Biochemist: The target is a metal-dependent hydrolase from Peptoniphilus: MKVQFIHHSSYRIETADRVLVFDYTEGPLDLPTDKAIYFVATHGHGDHFNPEIYRHRDRAQYILSFDIDDPIEDAHILHTDETIEVDGMVFHGFGSTDEGLSILVEIDGKTIYHSGDLNFWLWPRYSAEDIEAMAQDFMREADKAAAFAPIDVVMGIVDPRMKDFYYLSSEYFLRKLKPRHFFPLHLWGDFPLSQAFRDKFEEAYATEIHSLKEDGEVFDINIQ

The starting minibinder is: MTEPERRLVRKGRAAMRRYGLDSIEAVAAFFREVIQFAREQGLPGSTGAEVAALYQRIAEEARR

Modelled complex:
């Protein structure tokens, strides 16, 4: 299995016969001509969704969160707490602490999870009540995915805007989802922060934690 | 610093040691306890920003 970080929250997952592209917004796409192509979008914010993906409609299929406006006609629409099957893959839509979905995919006996914007958001204006509600909402939605633990690949938020609390959401993913492989997203170009996250937790968990150095980085991972 | 502010710093330091900061559960408990204490001291401690500033000060001291 190949995992490629494209940009921001966008990852490309390549299997023997399929390519899944999550939350594409920008960057060159290398789409093999001999594999089936699937675009997956967790929500409609401009840093997670770009309608330019529709230029591939003659060969690709689309799995789109319910919150995306004006979906392409043949798109598969996924709602919160809904499960859909596309070409033998099973997509589970879970909630978010922002817009749209976090998504778990069952493919070829493997599990792949993209958090979307599911994060423990600690914004400066939050009251004590807001912080408690955010913690409860985050854990409730993440715990839905934990029913599938151990998950083979988890793509989760590591966001420098959370400052000293940047690691909390993805620590919860490591502890509860028990991924074989973890990949960071939402870094805003702060790639050294992904290394800091890896350094902090690599001794504490059995997970292979990946750090990023640049857009377009490719990882060859073994998932048996 | 005023005496209420010094008490808040001491409370924050004690809460940080008690809960740790390694999990969402611990951090949420830390914020709730420290914000409640700030309110009791008549300090502006009703927002995450005010408590995060205190946490960052305490965390930097703990790092040496």
């Amino acid at each position: 299995m190949k995992v490629q970080f494209i940009h921001h929250s966008s990852y490309r997952i390549e299997t023997a016969d399929r390519v899944l592209v999550f939350d594409y917004t920008e960057g060159p796409l290398d789409l093999p001509t001999d594999k089936a192509i699937y675009f997956v979008a967790t929500h409609g914010h401009g840093d997670h969704f770009n309608p330019e993906i529709y230029r591939h409609r003659d060969r690709a299929q689309y799995i789109l969160s319910f919150d995306i406006d004006d979906p392409i006609e043949d798109a598969h629409i996924l709602h919160t707490d809904e499960t859909i099957e596309v070409d033998g893959m099973v997509f589970h839509g879970f909630g978010s602490t922002d817009e749209g979905l976090s998504i778990l995919v069952e493919i070829d006996g493997k599990t792949i999870y993209h958090s979307g914007d599911l994060n423990f958001w600690l914004w400066p204006r939050y009251s004590a009540e807001d912080i408690e509600a955010m913690a409860q909402d985050f854990m409730r939605e993440a715990d839905k995915a934990a029913a599938f633990a151990p998950i083979d690949v988890v793509m989760g938020i590591v966001d420098p805007r959370m400052k000293d609390f940047y690691y909390l959401s993805s620590e919860y993913f490591l502890r509860k989802l028990k991924p074989r492989h973890f990949f960071p997203l939402h870094l805003w170009g702060d790639f050294p922060l992904s290394q800091a996250f890896r350094d902090k937790f690599e001794e504490a968990y059995a997970t292979e934690i990946h750090s990023l150095k640049e857009d377009g980085e490719v990882f060859d991972i073994n998932i048996q | 610093m005023t005496e209420p502010e010094r008490r808040l710093v001491r409370k924050g330091r004690a809460a940080m040691r008690r809960y740790g900061l390694d999990s969402i559960e611990a951090v949420a408990a830390f914020f709730r306890e420290v914000i409640q204490f700030a309110r009791e001291q008549g300090l502006p401690g009703s927002t995450g920003a005010e408590v995060a500033a205190l946490y960052q000060r305490i965390a930097e001291e703990a790092r040496r």

Structural biologist: Every structure and binding outcome here is predicted, not measured.

Biochemist: Binder I24 rests against target F120, A135, F138 and L168, G48 hydrogen-bonds to target Y126, and D22 and T47 make glancing contact. Does D22K/I24S/T47Y/G48Y strengthen binding?

Structural biologist: No, predicted binding weakens sharply, with no reliable pose. Losing a hydrophobic anchor or crowding the backbone contact could be responsible.

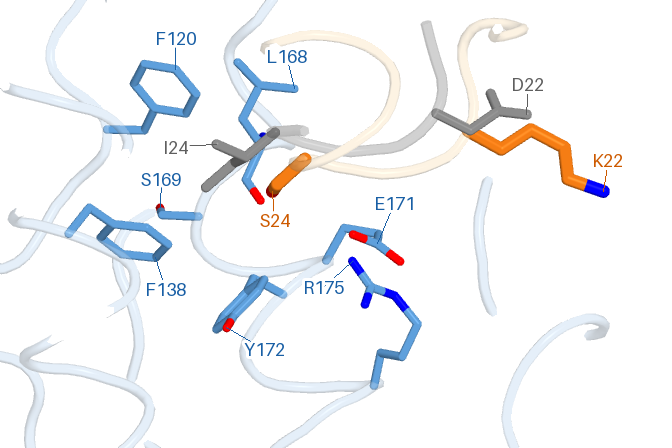
I24S and D22K near target F120, F138 and L168, with old side chains gray, new ones orange and target residues blue. Each close-up shows one of several predicted models, with close polar atoms joined by dashes; the text follows the consensus of the predictions, so the two can differ.

Biochemist: Binder A49 touches target P124 and hydrogen-bonds to its backbone, while Q56 grazes target D164. After A49G/Q56L, is binding more or less avid?

Structural biologist: More avid, by prediction, making this the incumbent. G49 keeps the hydrogen bond, and L56 has no stable partner. Glycine may ease the backbone's approach, though neither mutation is tested alone.

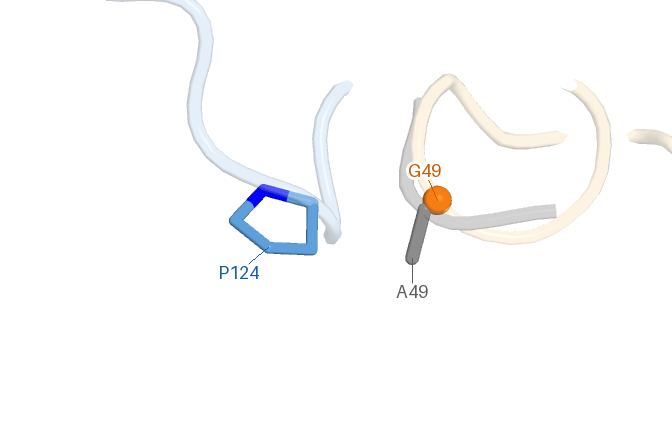
A49G beside target P124.

Biochemist: Binder E25 lies against target M139 and salt-bridges to R175, while S46 brushes target residues 126–128. What would you expect from E25W/S46Q?

Structural biologist: Expect weaker binding. W25 meets target A135, Q136 and M139, and Q46 makes no lasting contact. The extra packing probably cannot replace the salt bridge.

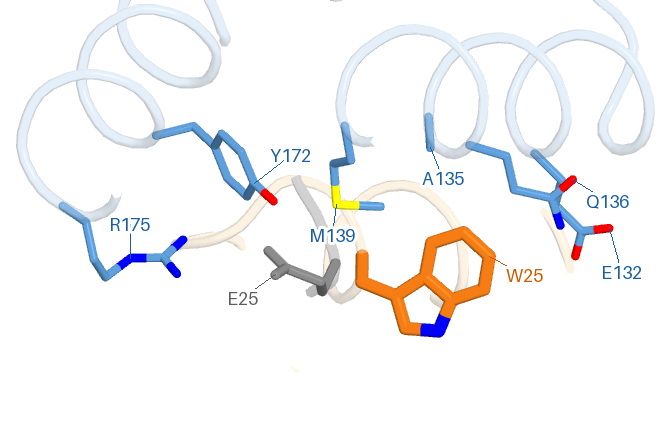
E25W near target Q136, M139 and R175.

Biochemist: Binder L21 and G49 make backbone hydrogen bonds with target Y167 and P124 respectively, and D22 skims the surface. Is L21A/D22T/G49A harmful or helpful?

Structural biologist: Harmful, the prediction says. A21 keeps its bond, but binder A49 and T47 both lose theirs to target P124. The restored methyl may hinder that close approach.

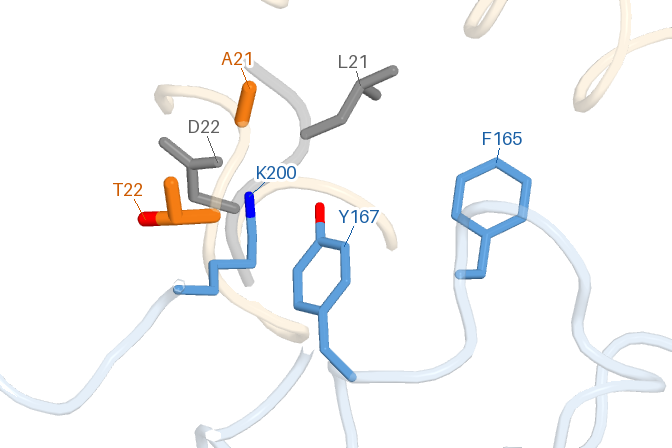
D22T and L21A near target F165, Y167 and K200.

Biochemist: Binder D22 and S23 lightly touch target L168 and E171, near E25's salt bridge. Does D22V/S23I/E25W bind more strongly than the incumbent?

Structural biologist: No, modelled binding is far weaker, without a dependable pose. Three hydrophobic replacements probably suit this charged rim poorly.

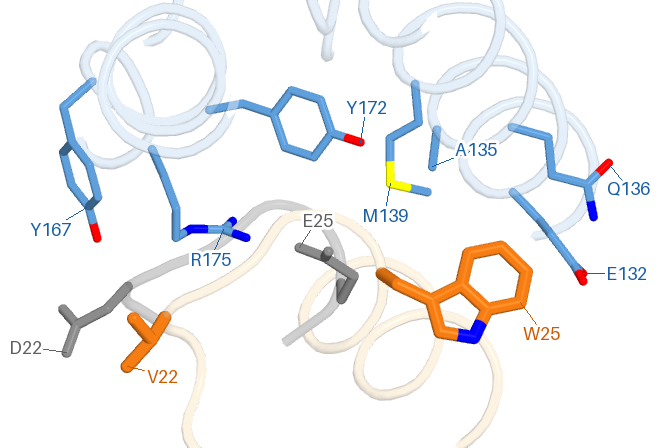
E25W and D22V near target M139, Y167 and R175.

Biochemist: Binder F31 nestles against target I131 and F165, R32 pairs with target E132, and L21 and D22 adjoin target Y167. After L21F/D22W/F31V/R32I, is binding more or less avid?

Structural biologist: Much less avid, as modelled. V31 keeps both partners, but I32 cannot form the salt bridge. The binder shifts and loses both glycine backbone bonds, which likely contributes.

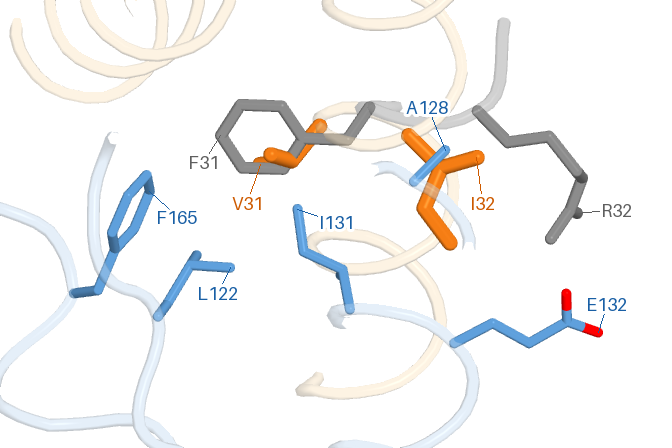
F31V and R32I near target I131, E132 and F165.

Biochemist: Binder I24 occupies the patch around target F138, T47 hydrogen-bonds to target P124, and D22 is peripheral. What would you expect from D22L/I24P/T47S?

Structural biologist: Expect much weaker binding. Binder P24 still packs, S47 keeps its bond, and L22 gains a backbone bond with target R175, but E25 loses its salt bridge. Proline may disturb the start of helix 2.

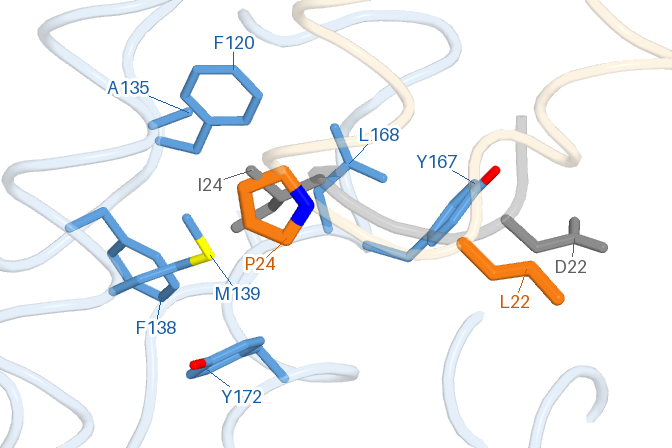
I24P and D22L near target F120, F138 and Y172.

Biochemist: Binder E25 and R32 form salt bridges, I35 touches target A128, and Y55 has no consistent partner. Is E25Q/R32P/I35L/Y55E harmful or helpful?

Structural biologist: Very harmful, by prediction, and no credible pose emerges. Both bridging charges disappear, and proline probably disrupts the middle of helix 2.

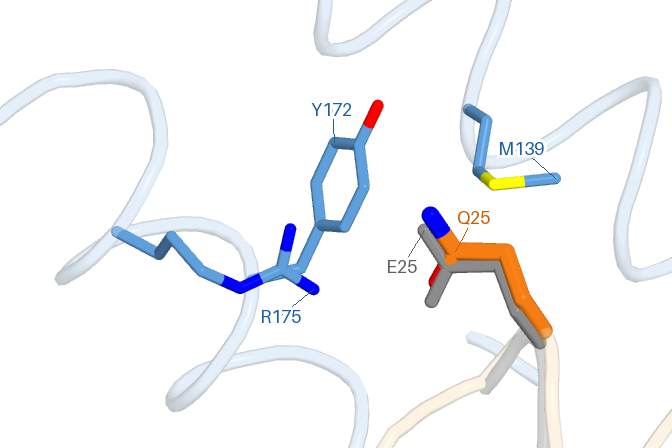
E25Q near target M139, Y172 and R175.

Biochemist: Binder D22 grazes target K200, E25 pairs with target R175, and F31 contacts target I131 and F165. Does D22S/E25K/F31I strengthen binding?

Structural biologist: No, computed binding falls steeply, leaving the pose uncertain. Lysine may repel target R175, and isoleucine may fill less space than the ring.

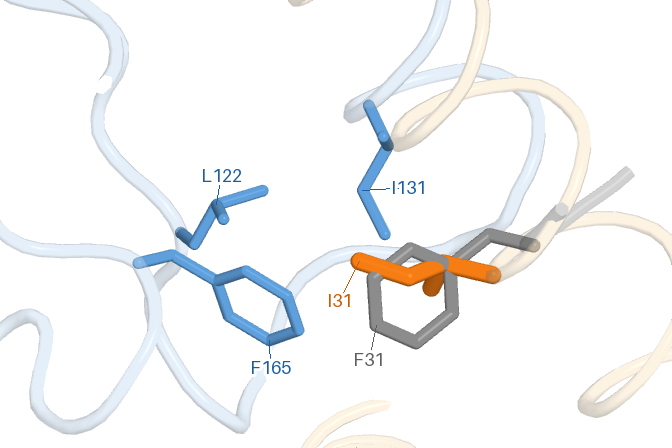
F31I near target L122, I131 and F165.

Biochemist: Binder L21, S23, R32 and I35 adjoin target Y167, R175, E132 and A128 respectively. After L21Y/S23R/R32I/I35Y, is binding more or less avid?

Structural biologist: Far less avid, the prediction suggests. Y35 still reaches target A128, but Y21 disengages, I32 gives up the salt bridge, and R23 approaches target R175. Poorer charge matching is a plausible cause.

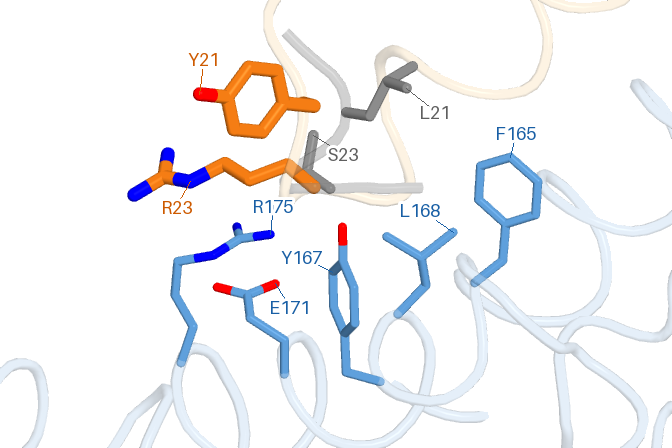
S23R and L21Y near target Y167, E171 and R175.

Biochemist: Binder S23 skims target L168, V27 sits against target F165 and L168, and T47 bonds to target P124. What would you expect from S23F/V27M/T47E?

Structural biologist: Expect far weaker binding. The pose moves: F23 meets target L168, M27 switches to target I131, and E47 loses contact. Binder G48 also loses its backbone bond. The larger side chains may not fit the original seating.

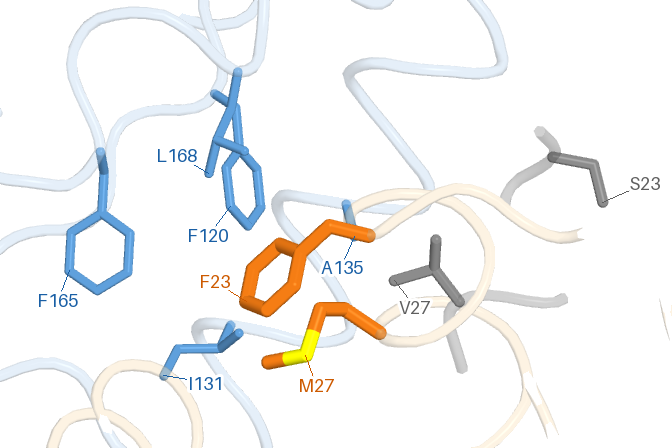
V27M and S23F near target I131, F165 and L168, with the old binder overlaid on the new pose.

Biochemist: Binder L21 bonds to target Y167, I35 touches target A128, and T47 engages target residues 124–126. Is L21A/I35V/T47S harmful or helpful?

Structural biologist: Very helpful, as predicted, and it becomes the incumbent. A21 disengages, S47 touches only lightly, and V35 adds target E129. Binder D22 now hydrogen-bonds to target Y167 and contacts K200. Trimming residue 21 may let the loop resettle, although L21A did not rescue the variant carrying D22T/G49A.

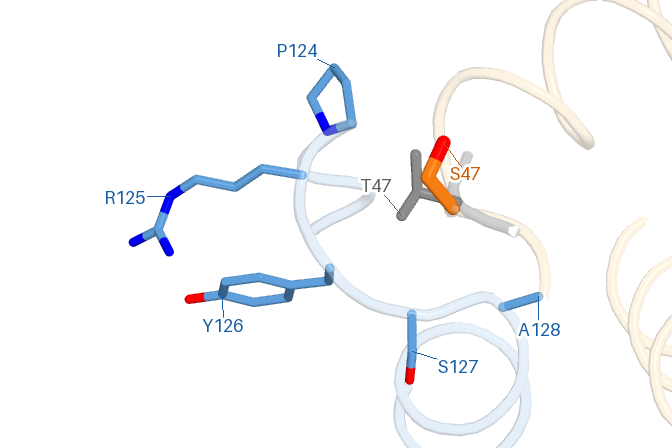
T47S beside target P124, Y126 and A128.

Biochemist: Binder V35 contacts target A128 and E129, S47 brushes the target loop around Y126, and A62 in helix 3 has no regular partner. Does V35I/S47T/A62L strengthen binding?

Structural biologist: No, predicted binding weakens greatly. I35 loses target E129, binder G48 loses a backbone bond to target P124, and L62 stays unengaged. Which mutation is responsible is unclear.

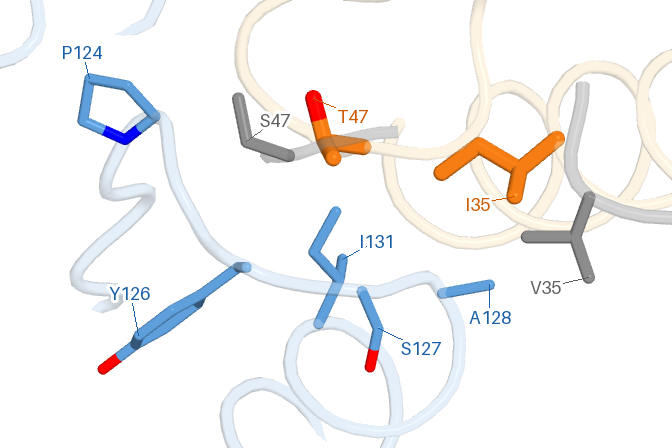
V35I and S47T near target P124, Y126 and A128, with the old binder overlaid on the new pose.

Biochemist: Binder V35 and S47 start from those same contacts, while A38 in helix 2 and E60 in helix 3 have no persistent ones. After V35I/A38D/S47T/E60D, is binding more or less avid?

Structural biologist: More avid, as modelled, giving a new incumbent. I35 holds target A128 and E129, T47 remains peripheral, and binder A52 gains target L122. Neither aspartate engages, and binder R39 loses a salt bridge to target E129, so the contacts explain little. The outcome with V35I/S47T seems to depend on the accompanying mutations.

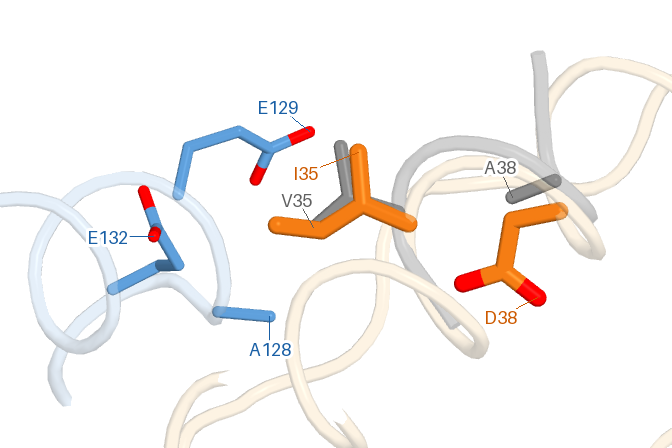
V35I and A38D near target A128, E129 and E132.

Biochemist: Binder I24 fills its hydrophobic patch, I35 meets target A128 and E129, T47 skims the target loop, and Q41 lacks a steady partner. What would you expect from I24P/I35A/Q41H/T47S?

Structural biologist: Expect weaker binding. P24 loses target A135 and F138 while gaining L168, A35 and S47 hardly touch, and H41 remains unengaged. Reduced packing along helix 2 is the likely cost.

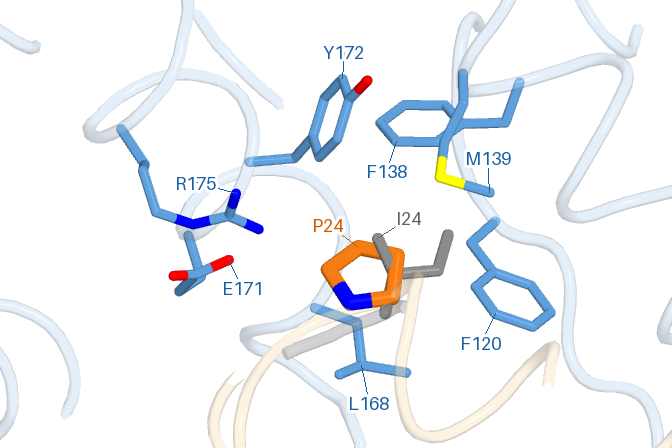
I24P near target F120, F138 and L168.

Biochemist: Which variant is best overall?

Structural biologist: The one carrying L21A/A38D/A49G/Q56L/E60D relative to the start. It has a confidently modelled interface and far stronger predicted binding: MTEPERRLVRKGRAAMRRYGADSIEAVAAFFREVIQFDREQGLPGSTGGEVAALYLRIADEARR

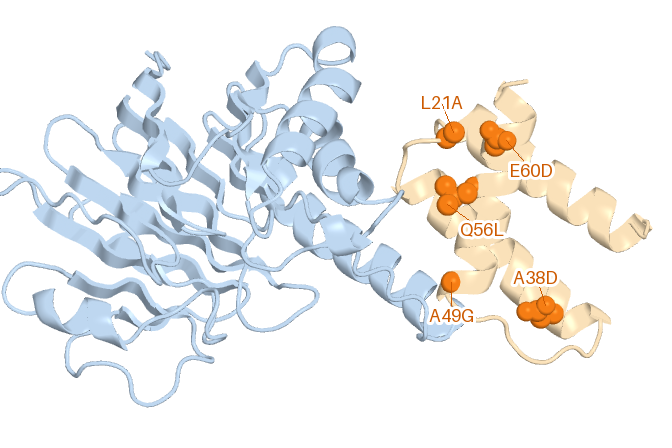
The final complex, with the target pale blue, the binder pale orange and side chains that differ from the start as orange spheres.

Biochemist: What does this target want from a binder?

Structural biologist: The predictions favor a hydrophobic face on helix 2: I24 against target F120, F138, M139 and Y172, compact V27 against target F165 and L168, aromatic F31 against target L122 and I131, and isoleucine or valine at 35. Complementary charges border it, with binder D22, E25 and R32 pairing with target K200, R175 and E132 respectively.

They also favor a close backbone approach, with binder S46, G48 and G49 hydrogen-bonding to target A128, Y126 and P124, while binder A52, Y55 and L56 cover target F165.

Variants that remove those charges, put proline in helix 2, make 24 polar, shrink 31, or add bulk at 23, 27 or 48 all fare worse in the predictions. Those mutations come in combinations, so their individual costs remain inferences.